# Fitting an antibody to malonate decarboxylase acyl carrier protein

How do you grip a surface that is partly oily, partly charged and partly bare backbone? This site on malonate decarboxylase acyl carrier protein mixes hydrophobic helix residues with arginines and glycine-containing stretches. A binder has to cover the nonpolar parts while compensating any polar group that it takes away from water.

The target sequence is: MEHLTFDYSAQRAVNARAHVGVVGSGDLEVLLTPNDKMTAHVIVHTSVDGYGHIWKSVLDRFFTRYDGAVQIEINDFGATPGVVALRLAEAVEAQQAAQADGATNKGGDQ

The starting antibody Fv is: VH: EVQLVQSGAEVKKPGSSVKVSCKASGGTFSYVEISWVRQAPGQGLEWMGVILTFLGLTNYAQKFQGRVTITADESTSTAYMELSSLRSEDTAVYYCARESPRGIYFQYWGQGTLVTVSS VL: NFMLTQPHSVSESPGKTVTISCTRSSGSIGSKGLQWYQQRPGSAPTTVIYEANKRPSGVPDRFSGSIDSSSNSASLTISGLKTEDEADYYCQSREGISLHYVFGGGTKLTVL

Backbone model:
């Protein structure tokens, strides 16, 4: 079991959390939470050791398009880069939906 | 259902290049791995490299590093493999293959493209 | 870097059982990312086993797979052999995030 960390710049505050994915063979779990600092911090726990450079490549490319100030914790059980990219996209979508719901749950009185 | 359709057979001279296309239909073309695998006459399968579509992340087998370039065009759902500095030993059937929806194995294969390198 | 070694050929009579081995040269062979492909002459390969022992939809249950950690090998077992099973068989390894695939040398199955 390997533990990796990565840091990226951010330009946008994030105000909701998300949790996607499953703890299972060939998949991963993603926990996405707001970060008070204008940075993104990624923590990877992976059962497939020795591929930190590929994790960096996948995450570098993801963060060319994502600018949210978040902490992302990844629990990986042998996911491929395609599954990693998919679950990251799902986490962002779930976070954005949760943030929009919080903004609209006031019943439109305002 | 996913289908992969490759470009037709080619005859090439030594020292030239070949570019084989692989058009996908019947599924998503984003966040999938497209690999290229070749098979020389009477020989086994040899993995050449892969592209992760949308992100454009590639990896090539050591043997082909520097001679192979794999690209993808998201707008046409087409992957390409270009092999340069061709030699007679590059005569083979070239396959594209795509991972299963969960990844890790080649569920979908193209029909193969015969590339013949001769003087 | 590692290699996957398979016997060059195996043969067996219709109705019998055959086993094809796949031995990994370095590092532990694992079930995740271990596949078996069937290739008939003139055709593209098709998957018969994934994750060492799982069958894609449409693959008969007479195809099965296993791992032997002590010999660092995988096996493809075909029971109730049919003449249509005559083909080349390849094992293949892929580890999660690696973006790297390795094929075995292939085994020609003859059904006599």
């Amino acid at each position: 079991m390997e533990h990796l960390t990565f840091d990226y710049s951010a330009q946008r505050a994030v105000n909701a959390r998300a949790h996607v994915g499953v703890v299972g063979s060939g998949d991963l779990e993603v926990l996405l939470t707001p970060n008070d600092k204008m940075t993104a911090h990624v923590i990877v726990h992976t059962s497939v050791d020795g591929y930190g450079h590929i994790w960096k490549s996948v995450l570098d490319r993801f963060f060319t398009r994502y600018d949210g100030a978040v902490q992302i914790e990844i629990n990986d059980f042998g996911a491929t880069p395609g599954v990693v990219a998919l679950r990251l996209a799902e986490a962002v979508e779930a976070q954005q939906a949760a943030q929009a719901d919080g903004a609209t749950n006031k019943g439109g009185d305002q | 259902e996913v289908q992969l359709v490759q470009s037709g057979a080619e005859v090439k001279k030594p020292g030239s290049s070949v570019k084989v296309s692989c058009k996908a239909s019947g599924g998503t073309f984003s966040y999938v791995e497209i690999s290229w695998v070749r098979q020389a006459p009477g020989q086994g399968l040899e993995w050449m490299g892969v592209i992760l579509t949308f992100l454009g992340l590639t990896n090539y087998a050591q043997k082909f590093q520097g001679r192979v370039t794999i690209t993808a065009d998201e707008s046409t759902s087409t992957a390409y493999m270009e092999l340069s500095s061709l030699r007679s030993e590059d005569t083979a059937v070239y396959y594209c293959a795509r991972e299963s929806p969960r990844g890790i194995y080649f569920q979908y294969w193209g029909q193969g493209t015969l590339v013949t390198v001769s003087s | 870097n590692f290699m996957l070694t398979q016997p060059h050929s195996v043969s067996e009579s219709p109705g019998k059982t055959v086993t094809i081995s796949c031995t990994r040269s370095s590092g532990s062979i694992g079930s995740k990312g271990l596949q078996w492909y069937q290739q008939r002459p003139g055709s593209a390969p098709t998957t018969v086993i994934y994750e060492a022992n799982k069958r894609p939809s449409g693959v008969p249950d007479r195809f099965s797979g296993s791992i032997d950690s002590s010999s660092n090998s995988a096996s493809l077992t075909i029971s109730g052999l049919k003449t249509e099973d005559e083909a080349d068989y390849y094992c293949q390894s892929r580890e999660g995030i690696s973006l790297h695939y390795v094929f075995g040398g292939g085994t020609k199955l003859t059904v006599l």

Binder residues carry H: or L: for the heavy or light chain, and unprefixed residues belong to the target. Numbering runs sequentially along each chain and follows no antibody scheme. All structures and binding effects here are computed predictions, not measurements. Each design is built on, and compared with, the best so far, called the parent sequence.

## L:I97V

Can the L:I97V design out-bind the parent sequence? No, it is predicted to fall short. In CDR-L3, L:Ile97 nestles against Tyr51, Ile54, Trp55 and Pro81, while its backbone hydrogen-bonds to that of Ala79. With valine, no reliable binding arrangement emerges. Valine is one carbon smaller and probably underfills this hydrophobic patch.

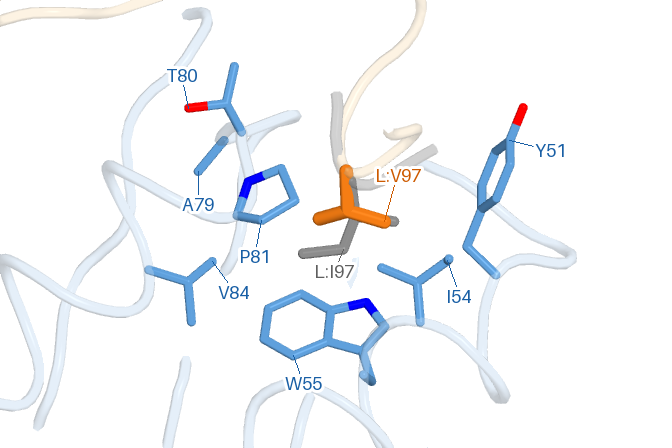
L:I97V is shown near Tyr51, Ile54, Trp55 and Pro81, with the old side chain gray, the new one orange and target residues blue. These views use one predicted model apiece and draw its polar contacts as dashes; some don't hold up in repeat predictions, and the text doesn't count them.

## H:L57Y

What is your verdict on H:L57Y: a help, a hindrance, or neither? A large hindrance, by prediction. H:Leu57 in CDR-H2 rests against Ser57 and Arg61 on a target helix. The tyrosine design cannot be placed with confidence, perhaps because a long, rigid ring does not fit where leucine does.

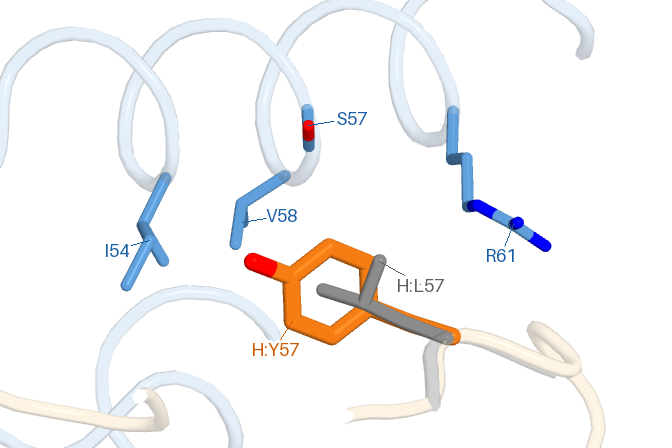
H:L57Y is laid onto the earlier design's pose beside Ile54, Ser57, Val58 and Arg61.

## L:R94I

Would L:R94I count as an affinity-maturing substitution? No, it erodes predicted affinity. L:Arg94 in CDR-L3 leans on Thr80, and with isoleucine the docking becomes uncertain. A short, branched side chain may lack the reach and polarity that suit this target loop.

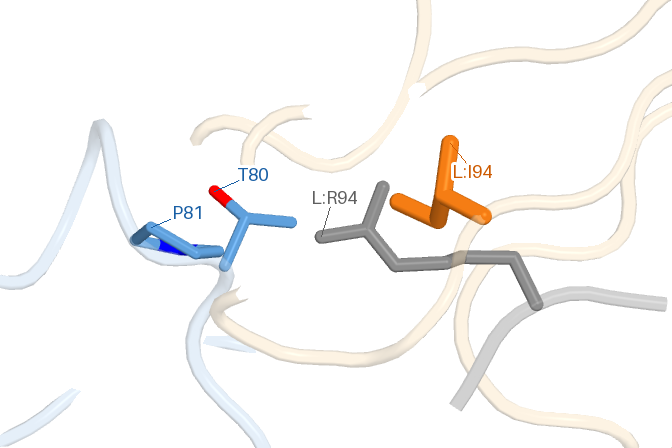
L:R94I appears with Thr80 and Pro81.

## H:E33D

Does H:E33D reduce how well the binder holds the target? Yes, the modelled hold is reduced. H:Glu33 in CDR-H1 only grazes Thr80, Pro81 and Gly82, yet the aspartate design finds no dependable fit. Since the charge is unchanged, side-chain length seems to matter here.

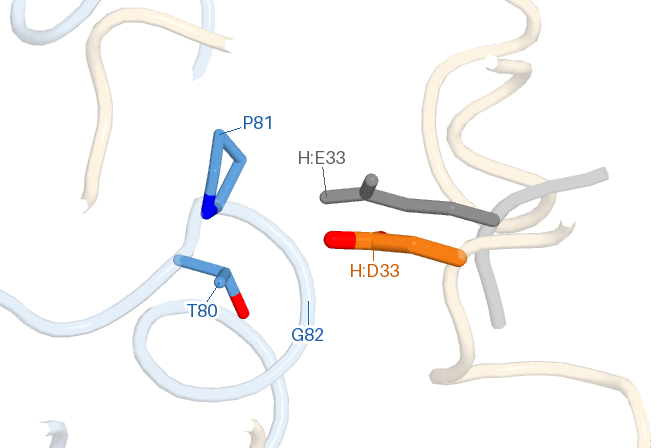
H:E33D is drawn beside Thr80, Pro81 and Gly82.

## H:F54I

In which direction does H:F54I shift affinity? Upward; affinity is expected to rise. H:Phe54 in CDR-H2 lies against Arg65 and hydrogen-bonds to it through the binder backbone, whereas isoleucine makes no lasting target contact. Elsewhere, H:Tyr31 gains packing against Leu86, and L:Lys32 loses its hydrogen bond to the Phe77 backbone.

The local contacts do not explain the gain, though removing the ring may let the binder settle differently. H:F54I joins the parent sequence.

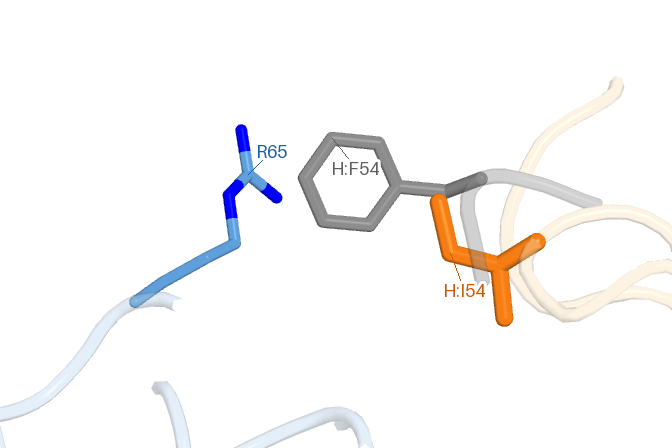
H:F54I is shown with Arg65.

## L:K32N

Can L:K32N out-bind the updated parent sequence? No, the prediction is roughly a tie. L:Lys32 in CDR-L1 rests on Ser25, and asparagine hydrogen-bonds to it instead. The new bond may do little more than replace bonds to water. Lysine stays.

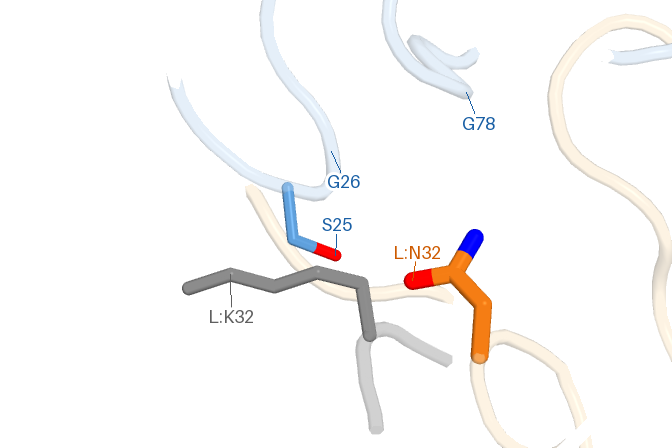
L:K32N appears near Ser25, Gly26 and Gly78.

## L:S98G

Is L:S98G a help, a hindrance, or neither for binding? A predicted hindrance. L:Ser98 in CDR-L3 sits against Tyr51, and the glycine design has no well-defined placement. Glycine removes the side chain and frees the backbone, which could loosen the loop carrying L:Ile97.

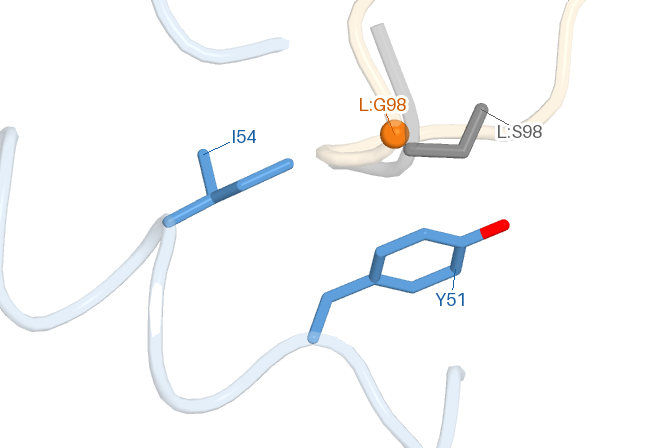
L:S98G is drawn with Tyr51 and Ile54.

## H:V32S/H:E33Q

Would H:V32S/H:E33Q mature affinity? No, it sharply erodes computed affinity. Within CDR-H1, H:Val32 has no persistent target contact, and H:Glu33 brushes Thr80, Pro81 and Gly82. The substituted complex is too uncertain to interpret. Serine might remove hydrophobic support inside the binder, but this design alone cannot separate the two substitutions.

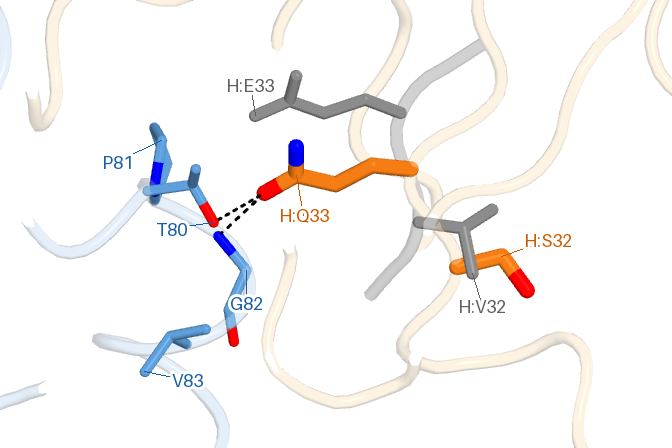
H:V32S/H:E33Q is shown near Thr80, Pro81, Gly82 and Val83.

## H:Y31D/H:L55D

May I ask whether H:Y31D/H:L55D weakens the hold? Yes, the predicted hold is greatly reduced. H:Tyr31 in CDR-H1 covers Ala85 and Leu86, while H:Leu55 in CDR-H2 lies along Arg61. Although aspartate could in principle pair with arginine, no convincing complex results. Trading nonpolar surface for short, charged groups that are costly to bury is a plausible cause.

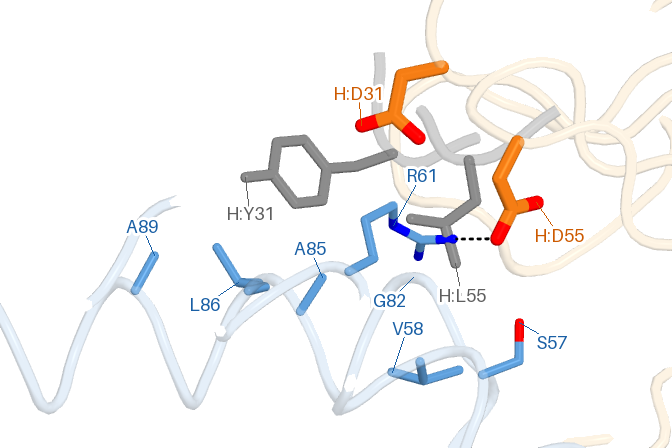
H:Y31D/H:L55D appears with Val58, Arg61, Ala85 and Leu86.

## H:G103M

Which way does H:G103M move affinity? Neither way; predicted affinity is about unchanged. H:Gly103 in CDR-H3 skims Thr80. Methionine finds no stable partner on the target, and L:Arg94 loses its packing against Thr80. The extra bulk apparently covers nothing useful, and the parent sequence keeps glycine.

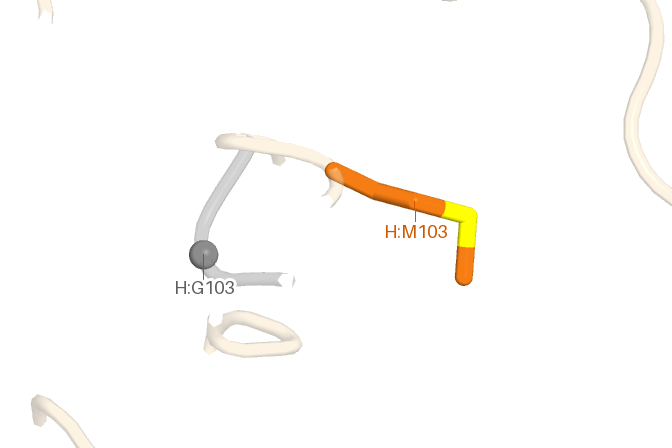
H:G103M is shown with the old binder laid onto the new pose and no target residue close enough to draw.

## L:K32T/L:G96F

Can L:K32T/L:G96F bind better than the parent sequence? No, it is predicted to fall far short. L:Lys32 contacts Ser25, while L:Gly96 in CDR-L3 lightly touches the stretch from Gly78 to Pro81. The new design yields no trustworthy geometry. A phenyl ring may crowd that close approach, although threonine could also contribute.

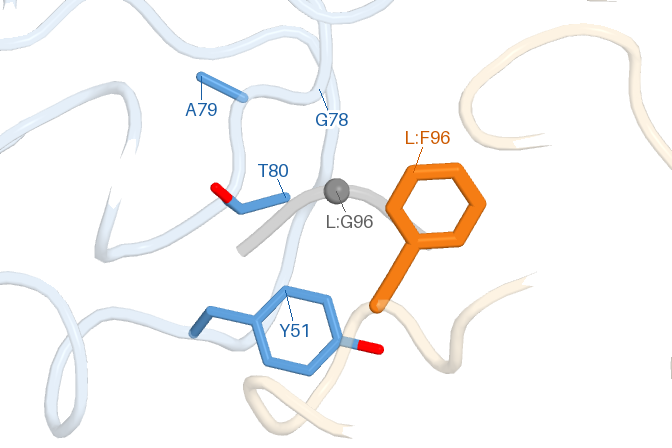
L:G96F is drawn near Tyr51, Gly78, Ala79 and Thr80.

## H:Y31L/L:S98I

How would you judge H:Y31L/L:S98I: help, hindrance, or neither? A severe hindrance to modelled binding. In the parent sequence, H:Tyr31 meets Ala85 and Leu86, and L:Ser98 meets Tyr51. Afterwards the binder's position is unresolved. Both replacements are hydrophobic, so the trouble may be shape: a lost flat ring, added bulk in CDR-L3, or both.

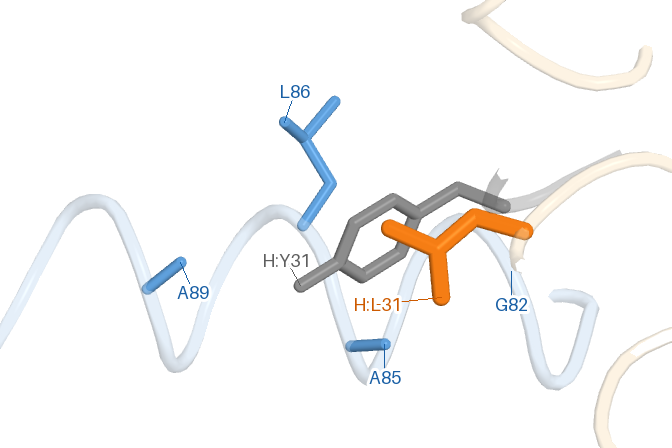
H:Y31L appears beside Gly82, Ala85, Leu86 and Ala89.

## H:E33Q/H:P101I

Is H:E33Q/H:P101I an affinity-maturing change? Yes, it is predicted to mature affinity. Where glutamate only grazes the target, H:Gln33 hydrogen-bonds to Thr80 and the Gly82 backbone. In CDR-H3, neither H:Pro101 nor its replacement keeps a target contact. Meanwhile L:Ile97 gains packing against Val84, and L:Lys32 loses its packing against Ser25.

Glutamine keeps glutamate's length, but its neutral amide can both donate and accept hydrogen bonds, which plausibly suits this uncharged stretch. Still, H:E33Q fares badly alongside H:V32S and is not tested alone, so the credit belongs to the pair. Both enter the parent sequence.

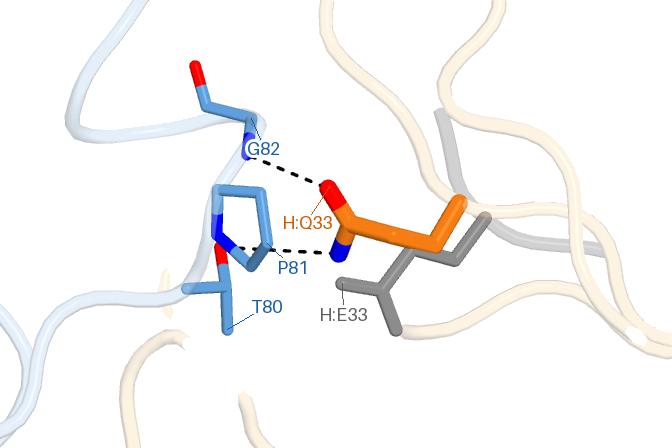
H:E33Q is shown with Thr80, Pro81 and Gly82.

## L:K32H/L:S98A

Does L:K32H/L:S98A loosen the binder's hold? Yes, the computed hold is much weaker. L:Lys32 only brushes Ser25, Ser47 and Phe77, whereas histidine hydrogen-bonds to Ser25 and the backbones of Gly26 and Gly78, and presses against Gly78. L:Ala98 retains serine's contact with Tyr51.

Farther away, H:Leu52 gains Gly82, but H:Leu57 loses Ser57 and Val58, and L:Leu99 loses Ile54. The new polar bonds may come at the expense of more valuable helix packing, though neither substitution can be blamed alone.

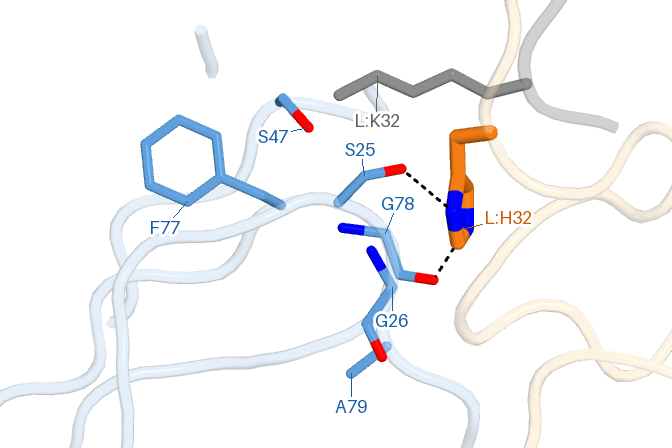
L:K32H is drawn among Ser25, Gly26, Ser47, Phe77 and Gly78.

## H:T53P

Where would you expect H:T53P to send affinity? Upward; predicted affinity rises greatly. Neither threonine nor proline at this CDR-H2 position steadily touches the target, but the neighbors respond. H:Leu52 now meets Gly82, H:Leu55 reaches Ala85, and the H:Gly56 backbone hydrogen-bonds to Arg61. Packing is lost between H:Leu57 and Ser57, L:Arg94 and Thr80, and L:Ile97 and Val84.

Proline restricts the backbone and may hold the loop in a shape that fits the target helices. H:T53P is carried forward.

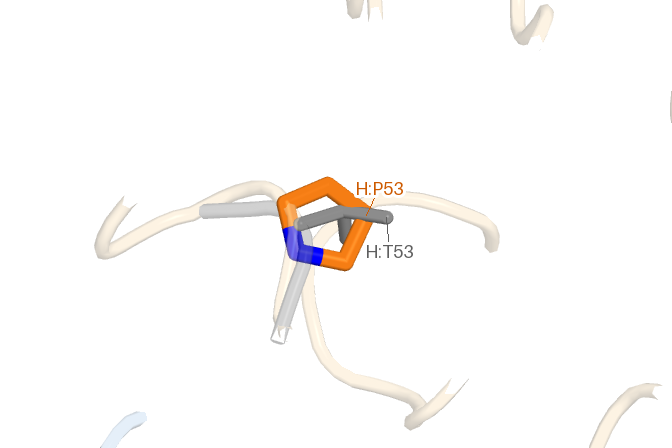
H:T53P is shown with no target residue near enough to draw.

## H:G56Y/L:K32Y

Can H:G56Y/L:K32Y out-bind this parent sequence? No, it falls far short in the prediction. H:Tyr56 in CDR-H2 preserves glycine's backbone hydrogen bond to Arg61, and L:Tyr32 rests against Ser25, which lysine only skims. These contacts do not explain the loss. One possibility is that CDR-H2 needs backbone angles that glycine adopts more easily.

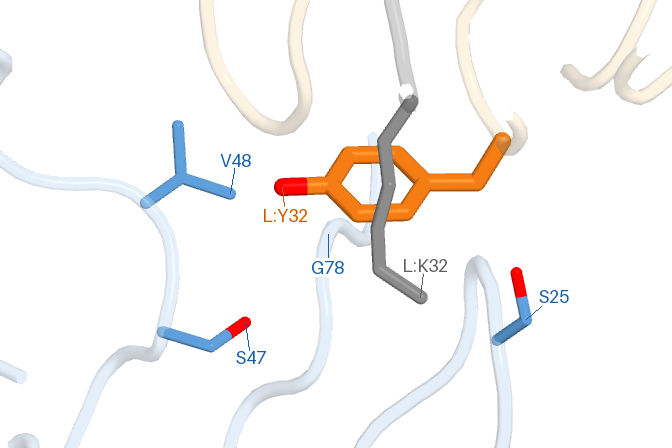
L:K32Y appears near Ser25, Ser47, Val48 and Gly78.

## What this target wants from a binder

The best design carries H:E33Q/H:T53P/H:F54I/H:P101I with an unchanged light chain. It is predicted to bind far better than the start, and its interface is modelled with confidence.

Its sequence is: VH: EVQLVQSGAEVKKPGSSVKVSCKASGGTFSYVQISWVRQAPGQGLEWMGVILPILGLTNYAQKFQGRVTITADESTSTAYMELSSLRSEDTAVYYCARESIRGIYFQYWGQGTLVTVSS VL: NFMLTQPHSVSESPGKTVTISCTRSSGSIGSKGLQWYQQRPGSAPTTVIYEANKRPSGVPDRFSGSIDSSSNSASLTISGLKTEDEADYYCQSREGISLHYVFGGGTKLTVL

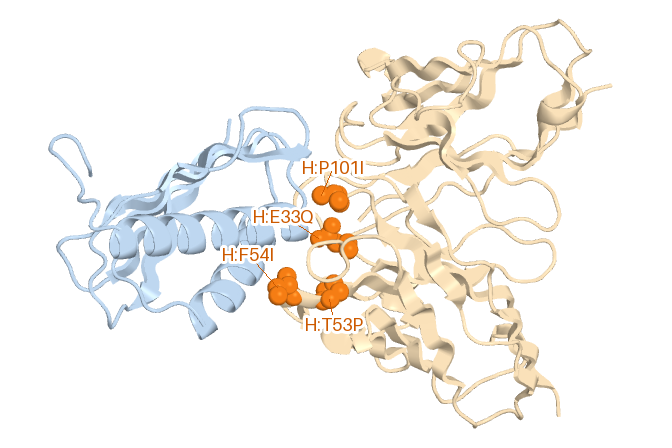
The whole final complex shows the target in pale blue and the binder in pale orange, with side chains that differ from the start as orange spheres.

The predictions favor closely fitted hydrophobic side chains. L:Ile97 fills the patch formed by Tyr51, Ile54, Trp55 and Pro81, supported by L:Ser98 and L:Leu99. H:Leu52 covers Pro81 and Gly82, H:Leu55 and H:Leu57 meet Val58, and the aromatic H:Tyr31 spans Ala85, Leu86 and Ala89.

Around that packing, the favored design places matched polar groups. H:Gln33 bonds to Thr80 and the Gly82 backbone, L:Glu95 to Tyr51, and the CDR-H2 backbone to Arg61. H:Arg102 forms a salt bridge with Asp27, despite the like charge of nearby Arg87. The predictions also favor H:Pro53 and H:Ile54, which probably act through loop shape, and H:Ile101 in company with H:Gln33.

They disfavor shortening the side chains at L:97 or H:33, tyrosine at H:57, isoleucine at L:94 and glycine at L:98. With less certainty, because the substitutions come in pairs, they also disfavor aspartates at the hydrophobic contacts and aromatic rings in place of L:Gly96 or H:Gly56. No design that adds contacts at L:32 improves predicted binding, so weigh any new contact against what happens across the rest of the interface.